Client: The target is a Knr4/Smi1-like domain-containing protein from Chitinophaga.

Target sequence: MNTIQELVKHLEGKGCELFPCSKVDIIEAEKYFNIELPLIYKEFLLVMGNGAGAFMRGSSVFLNELYDLKDGAIEIMHDNNLGLLPDNAFVFWLHQGYQMAYFLIDGPSSLPVYYFGEGAGINEVKLIFERFIDFLDAQLRMSGLSVKPSRSK

Starting minibinder: MRRYISNLLDLIDEYNAEISEGSKYKRPFDRLNRHARKFVIENPDKLENLEEYLKKIAKKEGLPEEDLKIYLKVLRIAIKKAEELEKQ

This is the structural model for those sequences.
């Protein structure tokens, strides 16, 4: 998996209905956060930023949820003695309050993904994926939508 | 015990996703679920105390009693289901 378009074709082949964001919605988010969002992340929002059926169900990852995710990540960091989020961290994913992920606004265009989860057997924030698209590919397996049949949880 | 705890954690996540689906703000349910998970992980031999623990959390944080009741209902279902799976 290398591109958002490949991901879209795969999800549509699995019967997922994808709900895109508008460019206006993305511009408003950039103004709110006072940042320029990375291109591949904006591509993700443009194709499924308002929903993706079973893909990532149970997680907070869609546009209308983004405004509250940093507070959730800060709570996780604080309660687990992990220090502070980097100033340029953009928290894009929170799973039911106990897992979080972010990328760095001024980082590589591939958007490496940093992660922490309570109960994951780790005691520090980890660089878990070299590329944002690798995070999304892993979410296919977590959502039961991978190329091969999903294994039991 | 390890299989029971793993199944319970999966079930409470699944049921929490169901009761909070479609909400613009699912944070109250996610916060209860996070506390429940933490208790289950840290105190697997004291699960009879879980509901009273969650009641204390809800009072401390000012969560509506109706939301707490909904969460506790699905928690009881998850516990019973995990017990049934363990017997198989």
């Amino acid at each position: 998996m290398n591109t958002i378009q490949e991901l879209v074709k795969h999800l549509e082949g699995k019967g997922c209905e994808l709900f895109p964001c508008s460019k206006v919605d993305i511009i408003e988010a950039e103004k709110y956060f006072n940042i320029e969002l990375p291109l591949i992340y904006k591509e993700f929002l443009l194709v499924m930023g308002n929903g993706a059926g079973a893909f990532m169900r149970g997680s907070s990852v869609f546009l209308n949820e983004l405004y509250d995710l940093k507070d959730g990540a800060i709570e996780i960091m604080h309660d687990n003695n992990l220090g502070l989020l980097p100033d340029n961290a953009f928290v894009f994913w929170l799973h039911q309050g106990y897992q979080m992920a972010y990328f760095l606004i001024d980082g590589p265009s591939s958007l490496p993904v940093y992660y922490f989860g309570e109960g994951a057997g780790i005691n520090e924030v980890k660089l878990i994926f070299e590329r944002f698209i690798d995070f999304l590919d892993a979410q296919l397996r977590m959502s039961g939508l991978s190329v091969k049949p999903s294994r039991s949880k | 015990m390890r299989r029971y705890i793993s199944n319970l954690l999966d079930l409470i996540d699944e049921y929490n996703a169901e009761i909070s689906e479609g909400s613009k703000y699912k944070r109250p349910f996610d916060r209860l679920n996070r506390h429940a998970r933490k208790f289950v992980i840290e105190n697997p031999d004291k699960l009879e105390n879980l509901e009273e623990y969650l009641k204390k959390i809800a009072k401390k944080e000012g969560l509506p009693e109706e939301d707490l009741k909904i969460y506790l209902k699905v928690l009881r279902i998850a516990i019973k289901k995990a017990e049934e799976l363990e017997k198989q």

Consultant: All structures and binding effects here are computational predictions, with no experimental measurements behind them.

Client: After p.Arg2Ser+p.Pro28Lys, does the binder attach better than before?

Consultant: Yes, it is predicted to attach better, and this design becomes the running best. Neither binder position, 2 in a loop or 28 in helix 2, touches the target steadily before or after. Removing a helical proline may stabilize helix 2, but the edits come together, so neither can take the credit.

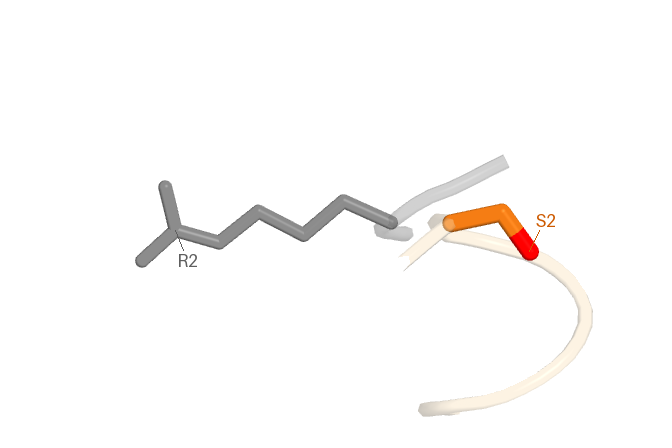
Close-up of p.Arg2Ser, with the old side chain gray and the new one orange; target residues, blue in these close-ups, are too distant to appear. Throughout, dashed lines are the polar contacts of just the one model drawn; the description keeps to bonds found in a majority of the models.

Client: Is binding stronger or weaker with p.Arg37Glu?

Consultant: Much weaker, by prediction. The binder's Arg37, in helix 2, rests against target Tyr98, and with glutamate no reliable binding arrangement emerges. Arginine suits an aromatic ring, whereas a shorter, negative side chain probably fits poorly on this acidic face.

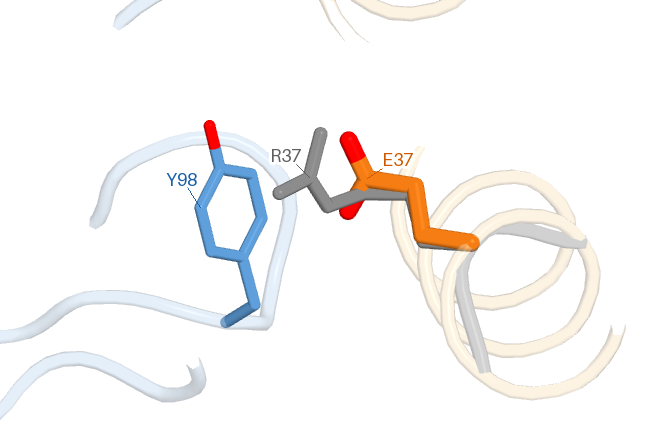
The p.Arg37Glu variant laid onto the earlier design's pose, beside target Tyr98.

Client: Should I expect p.Arg31Tyr to leave binding intact or change it?

Consultant: Expect a large change for the worse. The binder's Arg31, in helix 2, forms a salt bridge with target Glu75. Tyrosine still touches that glutamate but cannot pair with its charge. Salt bridges from binder Lys26 to target Glu65 and binder Lys38 to target Glu118 also disappear.

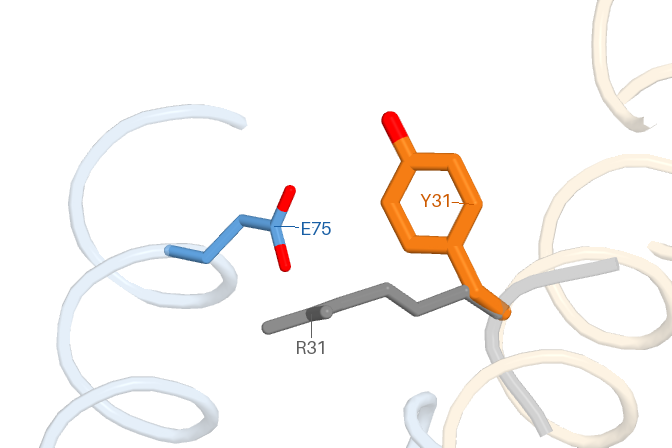
Close-up of p.Arg31Tyr with target Glu75.

Client: Does p.Arg34Met improve attachment?

Consultant: No, predicted attachment is far poorer. From helix 2, binder Arg34 forms salt bridges with target Asp79 and Glu118, hydrogen-bonds to the target's Gly97 backbone, and lies against Gly97 and Tyr98. Methionine is long but lacks the charge and hydrogen-bond donors, which likely explains why the binder cannot be placed with confidence.

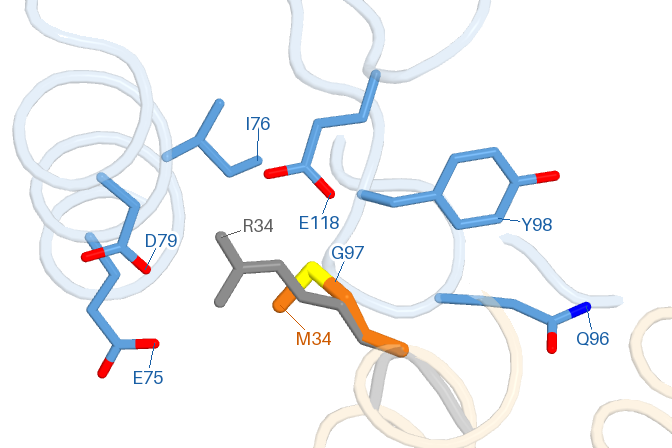
The p.Arg34Met variant laid onto the earlier pose, near target Asp79, Gly97, Tyr98 and Glu118.

Client: Stronger or weaker for p.Asp30Ser?

Consultant: Weaker, as modelled. At binder position 30 in helix 2, serine sits against target Gln96 just as aspartate does. Elsewhere, binder Asp13 stops packing against Gln96 and binder Lys38 loses target Glu118. The contact at position 30 itself does not explain the decline.

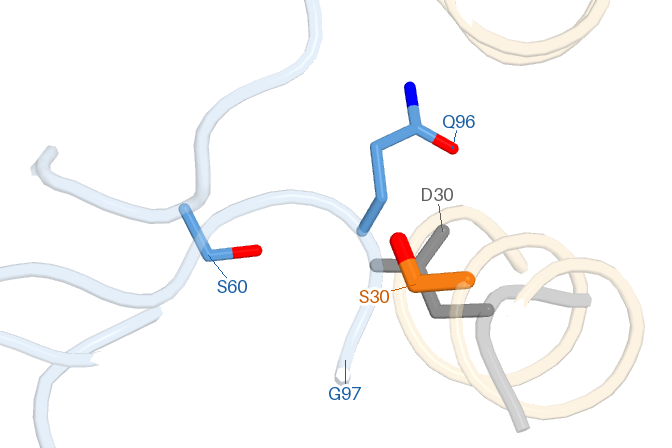
Close-up of p.Asp30Ser with target Ser60, Gln96 and Gly97.

Client: Does p.Asp30Asn preserve binding or change it?

Consultant: The predicted change is for the worse. Asparagine keeps aspartate's approximate shape and its contact with target Gln96, though binder Lys38 again loses target Glu118. Since serine and asparagine are both neutral, the negative charge may matter, perhaps by organizing the binder's neighboring basic side chains.

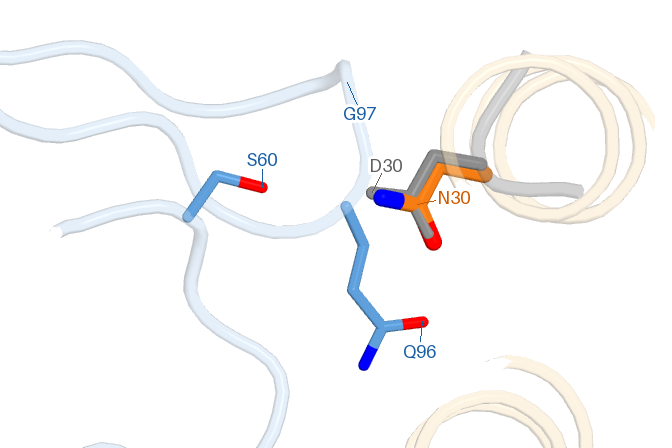
Close-up of p.Asp30Asn with target Ser60, Gln96 and Gly97.

Client: Does the binder hold on better with p.Arg37Gln?

Consultant: No, it is expected to hold far less well. With glutamine replacing the arginine that leans on target Tyr98, there is no dependable docked position. A neutral residue fares badly here too, so glutamate's negative charge is probably not the whole problem: arginine's reach or positive charge seems needed.

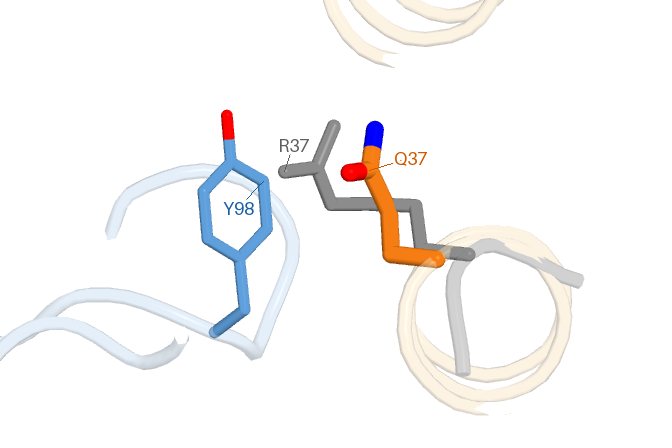
Close-up of p.Arg37Gln with target Tyr98.

Client: Which way does binding go with p.Asp30Tyr+p.Arg31Asn?

Consultant: Computed binding is weaker. Binder Tyr30 touches target Gln96 and Gly58 and hydrogen-bonds to the Gly58 backbone, but binder Asn31 loses steady contact with the target. Binder Arg34 picks up target Glu75, and binder Ala17 meets target Arg57. These gains apparently fail to offset the losses, though the two edits' effects cannot be separated.

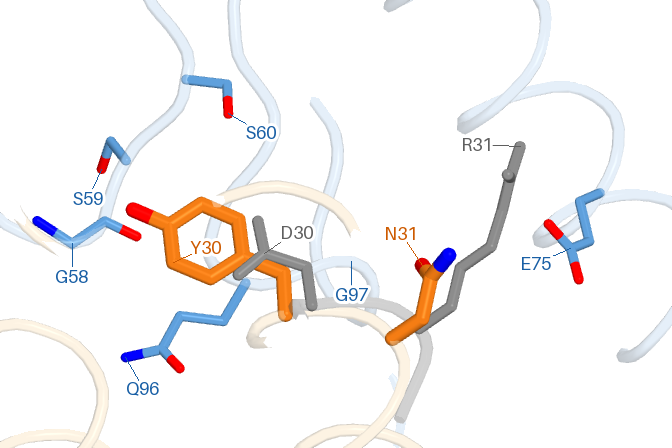
Close-up of p.Asp30Tyr+p.Arg31Asn with target Gly58, Glu75 and Gln96.

Client: Should binding stay intact with p.Lys26Asn+p.Arg34Thr?

Consultant: No, it is predicted to worsen greatly, leaving the binder's placement uncertain. In the running best, Lys26 of helix 2 pairs with target Glu65 and hydrogen-bonds to the target's Ser59 backbone. Both replacements are short and neutral. Given the methionine result, losing binder Arg34 could be enough by itself.

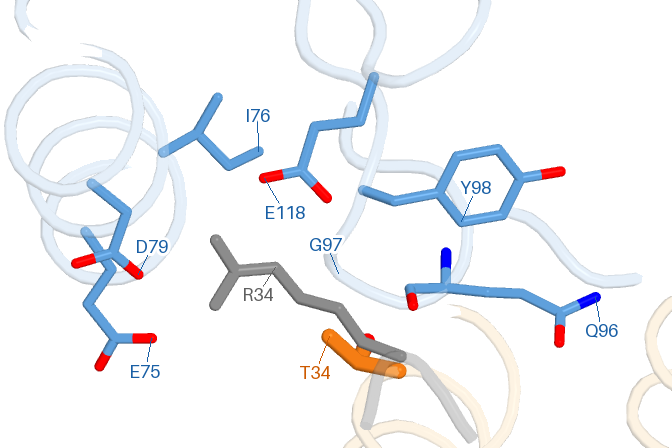
The p.Arg34Thr edit, with the variant laid onto the earlier pose near target Asp79, Tyr98 and Glu118.

Client: Is attachment better after p.Arg37Val+p.Lys38Tyr?

Consultant: No, it is modelled as far worse, with no trustworthy arrangement of the complex. These helix 2 edits remove the arginine against target Tyr98 and the lysine paired with target Glu118. The result fits the other substitutions at binder position 37, so it says little about Tyr38 alone.

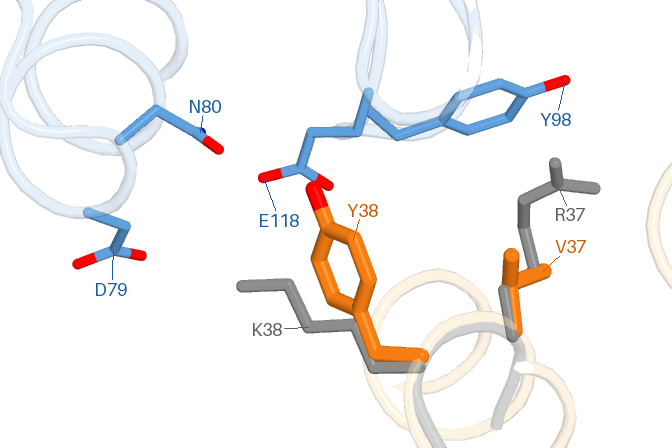
The p.Arg37Val+p.Lys38Tyr variant laid onto the earlier pose, near target Asp79, Asn80, Tyr98 and Glu118.

Client: Stronger or weaker with p.Ala17Ser+p.Arg31His?

Consultant: Much weaker, the predictions say. In helix 1, binder Ala17 only grazes target Gly58 and Gln96, while serine hydrogen-bonds to Gln96. However, binder His31, shorter than arginine and mostly neutral, merely brushes target Glu75. Binder Arg34 gains that partner, but binder Lys26 and Lys38 lose their salt bridges. As with tyrosine, losing Arg31's charge is a plausible cause.

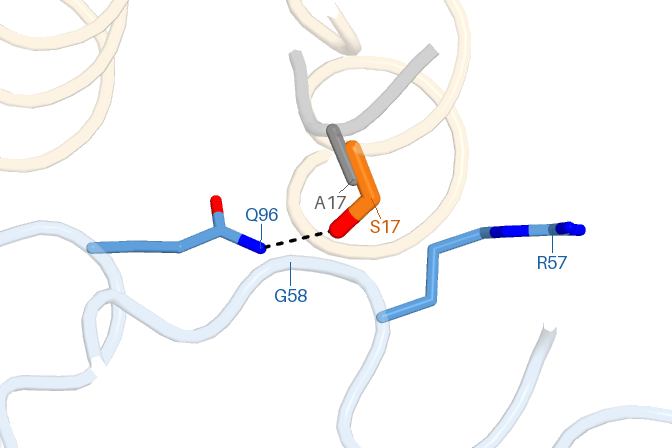
Close-up of p.Ala17Ser with target Arg57, Gly58 and Gln96.

Client: Will p.Asp13Leu+p.Lys26Leu leave binding alone or alter it?

Consultant: Expect it to become much worse. In helix 1, binder Leu13 retains the backbone hydrogen bond to target Gln96 and the packing against Gln96 and Tyr98, but loses aspartate's hydrogen bond to Tyr98. Binder Leu26 gives up target Ser59 and Glu65. Nonpolar side chains seem ill suited to these polar partners, though either edit could be responsible.

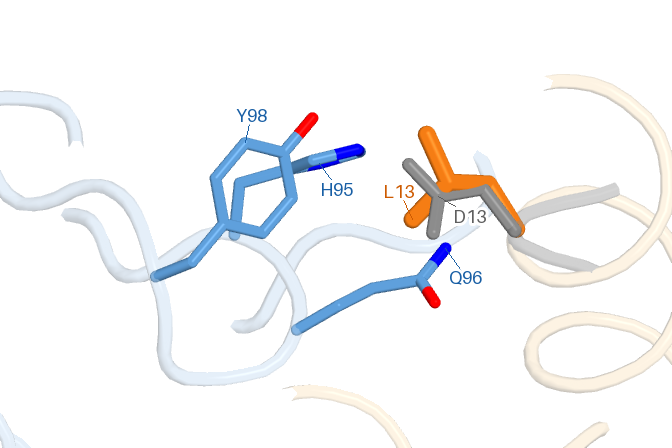
Close-up of p.Asp13Leu with target His95, Gln96 and Tyr98.

Client: Does p.Arg34Tyr+p.Lys38Arg help the binder attach?

Consultant: No, computed attachment is far poorer, and no convincing bound position is found. Binder position 38 stays positive, but tyrosine cannot reproduce Arg34's salt bridges to target Asp79 and Glu118. Losing that arginine is the likelier cause, in line with methionine and threonine.

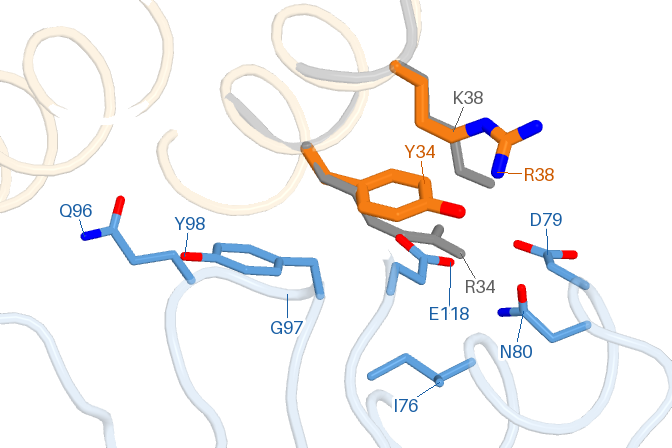
The p.Arg34Tyr+p.Lys38Arg variant laid onto the earlier pose, near target Asp79, Tyr98 and Glu118.

Client: Does p.Arg27Val make binding stronger or weaker?

Consultant: Much weaker, as predicted. At binder position 27 in helix 2, both residues touch target Asp68, but valine offers that acid no positive charge and is less suited to helices. Binder Lys26 and Lys38 lose their salt bridges, and although binder Arg34 gains target Glu75, binder Glu61 also comes close to it, suggesting repulsion.

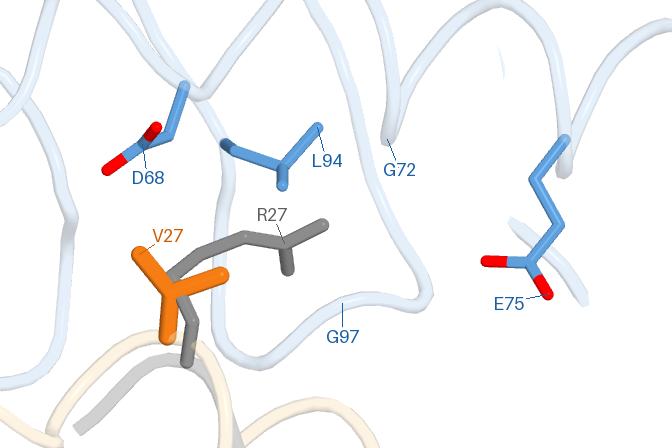
Close-up of p.Arg27Val with target Asp68, Gly72 and Glu75.

Client: Should I expect p.Asn33His to leave binding intact or change it?

Consultant: Expect a change for the better, making this design the running best. In helix 2, binder His33 keeps asparagine's hydrogen bond to target Gln96 and adds packing against it, plausibly through its ring. Binder Arg27 also gains a salt bridge with target Glu75. Binder Asp13's packing against Gln96 and Lys38's bridge to target Glu118 vanish here too, so those losses alone probably do not explain the earlier declines.

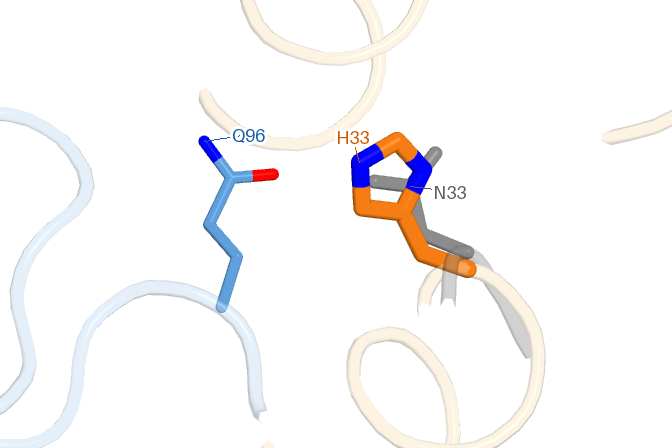
Close-up of p.Asn33His with target Gln96.

Client: Which design is best overall?

Consultant: The one carrying p.Arg2Ser+p.Pro28Lys+p.Asn33His. It is predicted to bind far better than the start, with a confidently modelled interface.

Its sequence: MSRYISNLLDLIDEYNAEISEGSKYKRKFDRLHRHARKFVIENPDKLENLEEYLKKIAKKEGLPEEDLKIYLKVLRIAIKKAEELEKQ

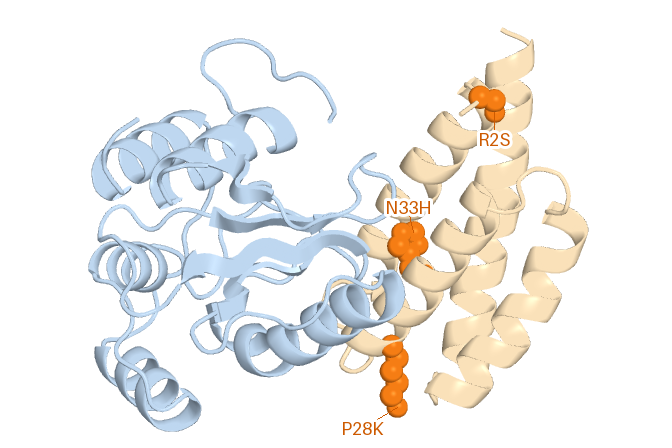
The whole final complex, with the target pale blue, the binder pale orange and side chains that differ from the start as orange spheres.

Client: What does this target want from a binder?

Consultant: The predictions favor long, positive side chains along binder helix 2: Arg34 for target Asp79 and Glu118, Arg27 and Arg31 for target Glu75, and Arg37 against target Tyr98. Binder Lys26 pairs with target Glu65, though it is never edited alone.

Around target Gln96, they favor polar residues that fit closely: binder His33, which both bonds and packs, and Asp30, which outperforms its neutral replacements. Binder Asp13 hydrogen-bonds to target Gln96 and Tyr98. Binder Asn16 also bonds to Gln96, and binder Glu21 pairs with target Arg57, but these two go untested.

The predictions argue against trading the interface arginines for neutral or acidic residues, especially at binder positions 34 and 37, even where a replacement elsewhere adds a new contact.